Nanobody substitutions against the UPF0235 protein OMAG_001070

The target was the UPF0235 protein OMAG_001070 from Candidatus Omnitrophota: MRIEIKVIPKSSRVLVSEENGILKVYVRDAPDKGKANKSVIELIAEKYNVSKNKVKIIRGETSRNKILEIEL

The starting nanobody, numbered sequentially along its chain, was: QVQLQESGGGLVAAGGSLRLSCAASGNTFRINPMGWYRQAPGKERELVASIRRSGTTAYADSVKGRFTISRDNAKNTVYLAMASLKPEDTAVYYCAASTYVFAGDEELEPSDVNYWGQGTQVTVSS

Predicted structure:
């Protein structure tokens, strides 16, 4: 399954919210850093109730707009 | 819209046990963390325990080892098993639910809660 997300960097909170049909992923770090992507994977794994290794960033690794593949 | 309905409150002697239930109904597929807050007279509402859809739990220090939160995702129901009850556990217990998704050591805060139950009274007598 593939999903599109928008990363909101440098947030005081770390969470996923669905807003107007858009998945927004709030992280503390800048979007092009490995820590930000680690938070994205953890949050999306929690959202879909899968292991982290089932979640991969397939497009937009250094971008706020990312496409993820989730193995369900 | 989601409605939360608590049950299982009542009067119990110190050292006793109770089991609270909270059933969510309505558009529940977006609910992720659920939990229990409590409010004693004249005090602020405080987190007791929370549980994510994944089963990850958190507890207030004052209830660790005595209370257990669990959930049945198929029934959208959260439970609080309360053992070794003390008079200071006397409060109204509120079920809470959020559409936010958390990971790591992030905790559910009152401002994150989208839906509150009406509350159920727990009274622990000396």
């Amino acid at each position: 399954m593939r999903i599109e997300i928008k990363v909101i960097p440098k947030s005081s909170r770390v969470l996923v919210s669905e807003e107007n049909g858009i998945l927004k992923v709030y992280v503390r770090d800048a979007p092009d850093k490995g820590k930000a992507n680690k938070s994205v994977i953890e949050l999306i794994a929690e959202k879909y109730n899968v292991s982290k290794n089932k979640v991969k960033i397939i497009r937009g690794e250094t971008s706020r707009n990312k496409i993820l593949e989730i193995e369900l | 819209q989601v409605q939360l309905q608590e049950s299982g409150g009542g009067l119990v002697a110190a050292g006793g046990s109770l089991r609270l239930s909270c059933a969510a109904s309505g558009n529940t597929f977006r609910i992720n963390p659920m939990g229990w807050y409590r409010q004693a007279p004249g005090k602020e509402r405080e987190l007791v325990a929370s549980i994510r859809r994944s089963g990850t739990t958190a507890y207030a220090d004052s209830v660790k080892g005595r209370f257990t939160i669990s959930r049945d995702n198929a029934k959208n129901t959260v439970y609080l098993a309360m053992a070794s009850l003390k008079p200071e556990d006397t409060a109204v217990y509120y079920c809470a639910a959020s559409t936010y998704v958390f990971a790591g050591d992030e905790e559910l805060e009152p401002s994150d809660v989208n839906y509150w139950g009406q509350g159920t009274q727990v009274t622990v007598s000396s």

All structures and binding outcomes here were predicted by a model, and none was measured in an experiment.

1. The first variant combined R53I in CDR2 with T99S and F102P in CDR3, and it ranked far worse than the start. The model could not place it reliably on the target. Binder residues R53 and T99 had made only marginal contact, whereas F102 had rested against L15 on a target strand. Proline removes the aromatic ring and constrains the backbone, but its effect could not be separated from the others.

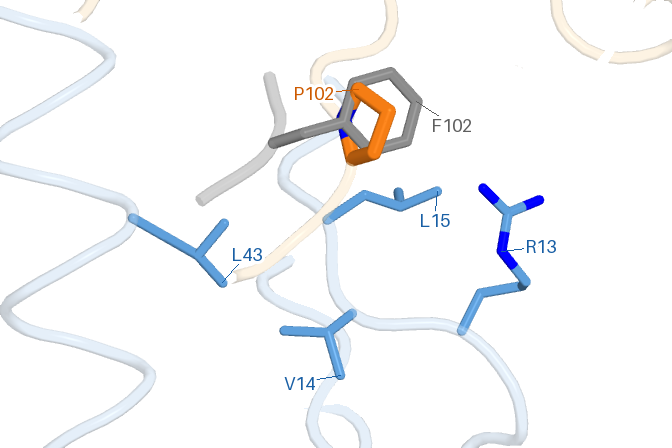
F102P near target R13, V14, L15 and L43, with the old side chain gray, the new one orange and target residues blue. Throughout, dashed lines are the polar contacts of just the one model drawn; some don't hold up in repeat predictions, and the text doesn't count them.

2. S54T, T99Y and F102L together scored far below the start, with no dependable binding pose. Binder S54 had hydrogen-bonded to E46 on a target helix, and T99 had grazed target V16. Threonine keeps the hydroxyl but adds a branch, tyrosine needs much more room, and leucine remains hydrophobic. Any of the three could have been responsible.

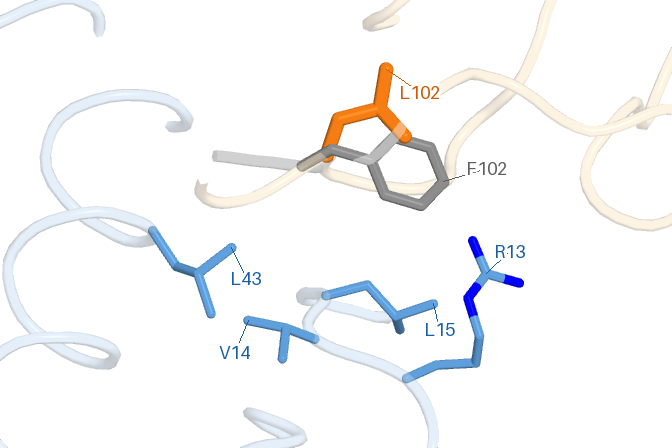
F102L beside target R13, V14, L15 and L43.

3. On its own, F102A ranked far worse and left the binder's placement uncertain. A methyl group probably could not replace the ring's hydrophobic contact with target L15.

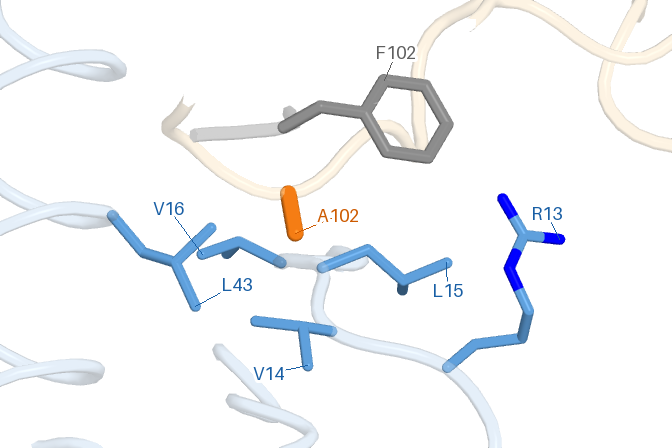
F102A with target L15 and the surrounding R13, V14, V16 and L43.

4. F102P paired with E107D was expected to hurt binding greatly, and no reliable pose emerged. Binder E107 had only brushed R13 in a target loop, and aspartate kept its charge. The proline opposite target L15 was therefore the likelier cause, although it was never tested alone.

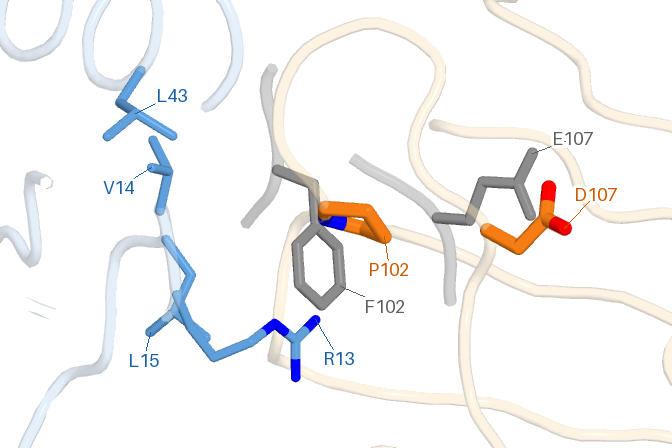
F102P and E107D, shown with target R13, V14, L15 and L43.

5. The CDR3 pair E107D and D112N also fell far below the start, without a settled pose. Binder D112, like E106 and E109, had formed a salt bridge with target R13. Neutral asparagine cannot form that ion pair, a plausible explanation, though E107D was common to this variant and the previous one.

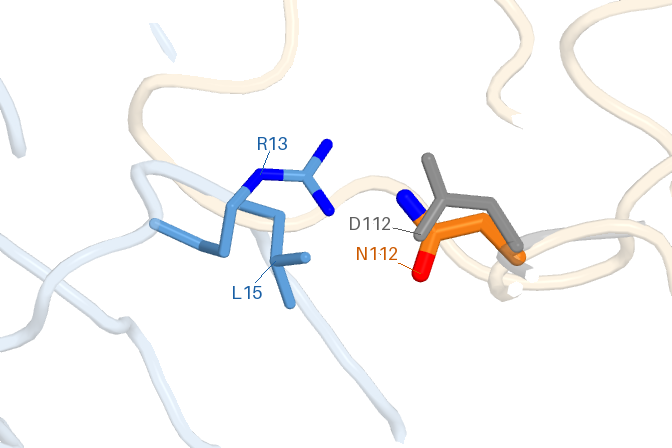
D112N near target R13 and L15.

6. F102L alone ranked better and became the working design. Leucine still packed against target L15, while neighboring A103 gained packing and a backbone-to-backbone hydrogen bond with target V14. Binder R52 and S54 gave up their hold on target E46, and N32 in CDR1 hydrogen-bonded to it instead. The smaller hydrophobic side chain may have let CDR3 settle closer to the target backbone. This also suggested that variant 2 had suffered from S54T, T99Y or the combination.

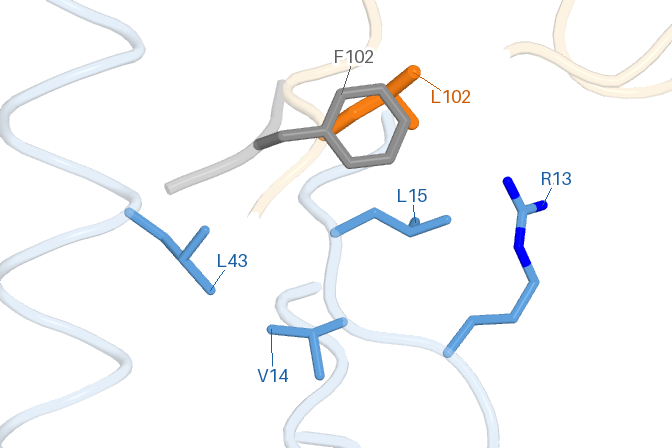
F102L against target L15, with R13, V14 and L43 nearby.

7. With R53H, the binder scored below the working design. In the pose adopted after F102L, R53 had hydrogen-bonded to the backbone of target E46 and K47. Histidine made no persistent contact, probably because it lacked arginine's reach. The bond from binder N32 to target E46 and the packing of binder E106 on target V14 also disappeared.

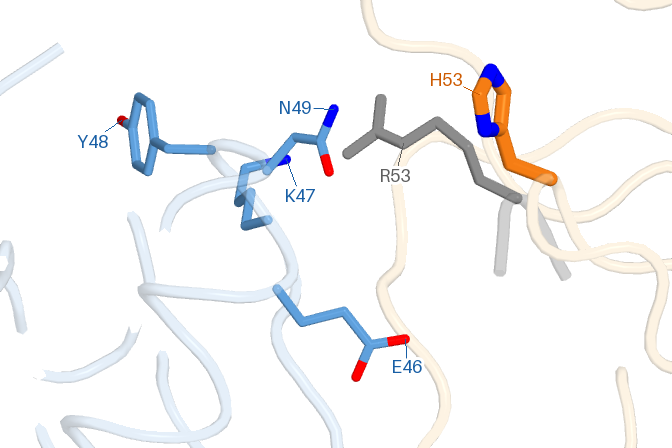
R53H beside target E46, K47, Y48 and N49.

8. R30S in CDR1, together with E107T, ranked far worse, and the model found no convincing pose. Binder R30 had formed a salt bridge with target E18, which serine could not keep. E107 had bonded to target R13 through its backbone, whose shape a beta-branched threonine might alter. Neither substitution was isolated.

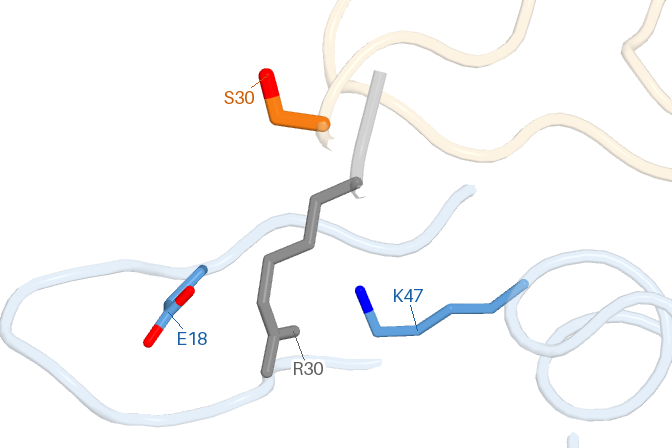
R30S near target E18 and K47.

9. A variant carrying R30H, V101M and E107Q was expected to bind far worse and could not be placed with confidence. Besides changing the partners of target E18 and R13, it replaced a central residue. Binder V101 had paired its backbone with target V16 while packing against V16, E46 and K47. Compact, strand-favoring valine may suit that space between strand and helix better than methionine, but the other substitutions left this uncertain.

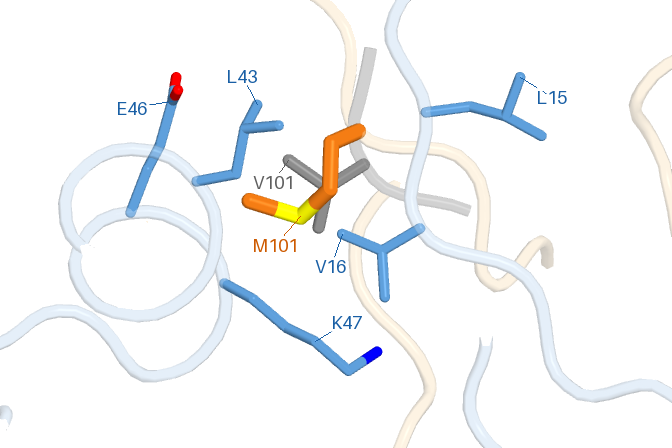
V101M among target L15, V16, L43, E46 and K47.

10. A103M ranked worse than the working design. Alanine had packed on target V14 and shared a backbone hydrogen bond with it, whereas methionine lay against E42 and L43 on the target helix. The larger side chain seemingly drew this part of CDR3 away from V14, and the new packing did not compensate.

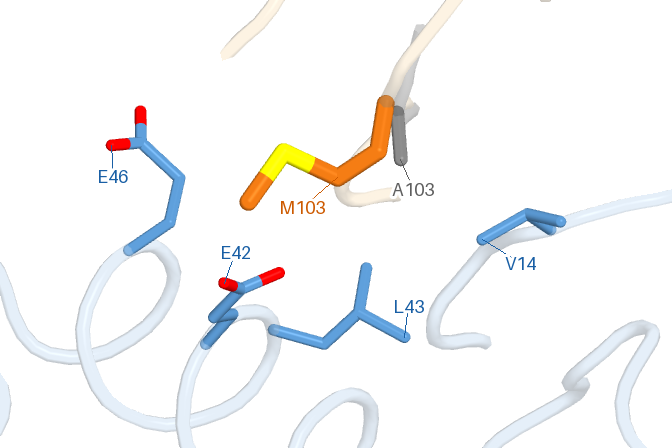
A103M with target V14, E42, L43 and E46.

11. Three CDR3 substitutions, T99F, E106G and E109L, scored far below the working design. Binder E106 had formed salt bridges with target R13 and R28, packed on R13 and V14, and hydrogen-bonded to the V14 backbone. Glycine kept none of this. L109 still packed on target R13 but could not pair with its charge, and F99 lost the backbone bond that T99 had made to target K47. Binder R52 and S54 returned to target E46, while R30, N32 and A103 lost their polar contacts. The missing acids probably mattered, although the losses were widespread.

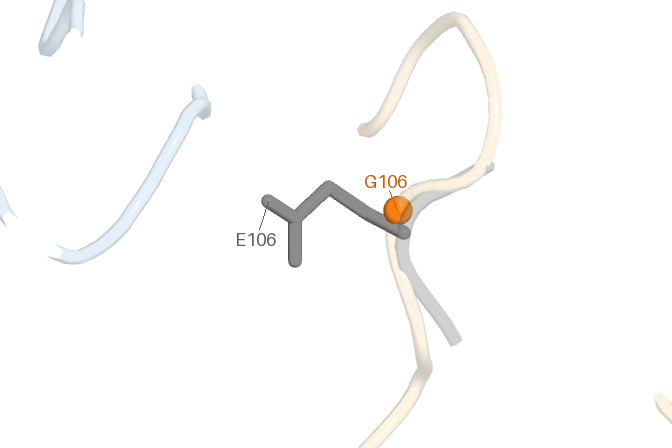
Close-up of the binder's E106G substitution.

12. E106K by itself was expected to hurt greatly, and it left no trustworthy pose. It put a positive charge where glutamate had paired with target R13 and R28. Repulsion, along with the lost hydrogen bond to the target V14 backbone, was the likely reason.

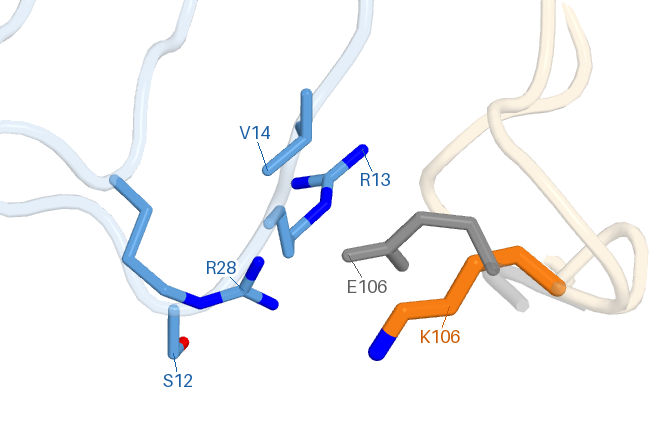
E106K near target S12, R13, V14 and R28.

13. S54R with Y100K scored above the working design and replaced it. Binder S54 had by then only skimmed target E46, but arginine packed against it, formed a salt bridge with it and hydrogen-bonded to the backbone of target V50. K100 kept the tyrosine's contact with target S17, lost that with L15 and brought a like charge near R13. The contacts pointed to R54 as the more likely source of the gain, without establishing it.

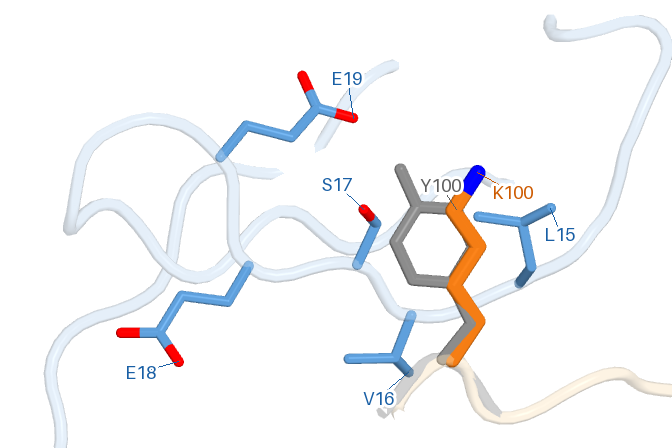
Y100K alongside target L15, V16, S17, E18 and E19.

14. N32H, T56R and D105S, one in each CDR, ranked better, and all were carried forward. H32 packed on target K47 in place of the asparagine's hydrogen bond to E46. Binder position 56 had no lasting contact before or after, and position 105 remained at the fringe of target R28. Elsewhere, binder R54 traded its E46 salt bridge for a hydrogen bond to the target A45 backbone, and K100 gained packing on target L15. No single substitution could be credited.

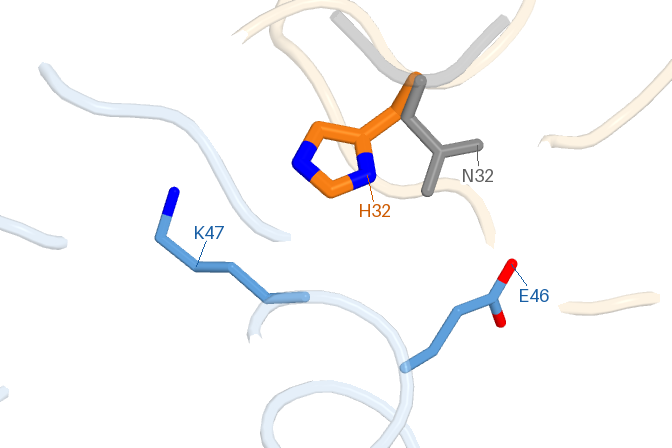
N32H next to target E46 and K47.

15. Combining R54M with L102W gave a variant that ranked far worse and had no reliable pose. Methionine could not reproduce the arginine's hydrogen bonds to the backbone of target A45 and V50. Tryptophan may also have been too bulky against target L15, where leucine had outranked phenylalanine.

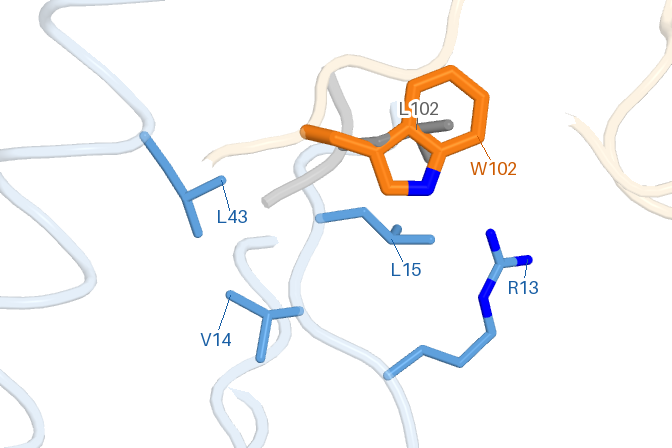
L102W beside target R13, V14, L15 and L43.

16. R30S, R52T, G104S and E107R were together expected to help, and this variant became the working design. S30 lost the salt bridge to target E18, T52 stayed marginal to target E46, and binder position 104 remained without steady contact. R107 kept the backbone hydrogen bond to target R13 despite its reversed charge. Binder K100 no longer sat close to R13, perhaps easing repulsion, but E106 lost its salt bridge to target R28. These contacts did not clearly explain the gain. They did show that R30S, part of variant 8, could be tolerated in this setting.

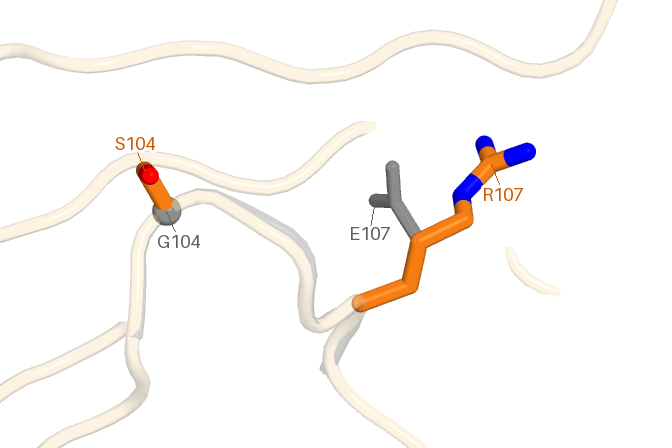
Close-up of the binder's E107R and G104S substitutions.

17. K100Y, L102W and R107Y scored far below the working design, with no credible pose. All placed aromatic rings in CDR3, at positions that had contacted target R13, L15 and S17. Tyrosine had been accommodated at position 100 earlier, whereas both variants containing W102 lost their pose. Tryptophan was thus a suspect, though never tested alone.

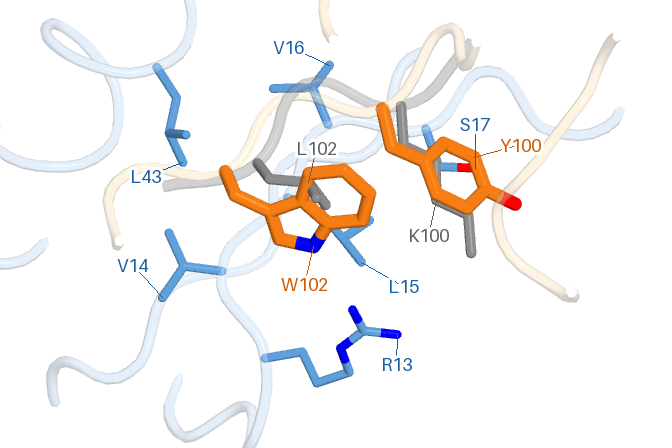
K100Y and L102W with target R13, V14, L15, V16, S17 and L43.

Variant 16 was the best design overall and ranked far better than the start, with a confidently predicted interface. It carried R30S, N32H, R52T, S54R, T56R, Y100K, F102L, G104S, D105S and E107R, and in its final model R56 formed a salt bridge with target E46.

Its sequence was: QVQLQESGGGLVAAGGSLRLSCAASGNTFSIHPMGWYRQAPGKERELVASITRRGRTAYADSVKGRFTISRDNAKNTVYLAMASLKPEDTAVYYCAASTKVLASSERLEPSDVNYWGQGTQVTVSS

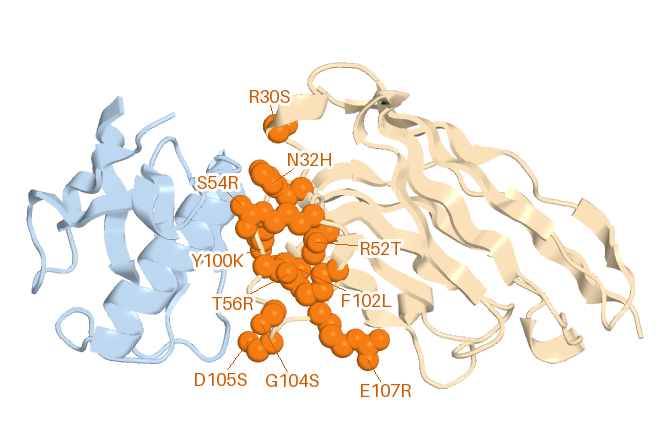
The whole final complex, with the target pale blue, the binder pale orange and side chains that differ from the start as orange spheres.

Against this target, the predictions favor a CDR3 that pairs its backbone with target V14 and V16. That means compact valine at binder position 101, a medium hydrophobic residue such as leucine at 102 against target L15, and small alanine at 103, with K100 packing on target L15 and S17. They also favor keeping acids at binder positions 106, 109 and 112 around target R13, with the clearest evidence at 106. On the helix side, the favored designs have arginines at 53, 54 and 56, suited to target E46 and the nearby backbone, and H32 against target K47.

The predictions argue against alanine at 102, methionine at 103, histidine at 53 and a positive charge at 106, each of which ranked worse alone. Proline or tryptophan at 102, methionine at 101 and removal of the charge at 109 or 112 also look unfavorable, but these were tested only in combinations.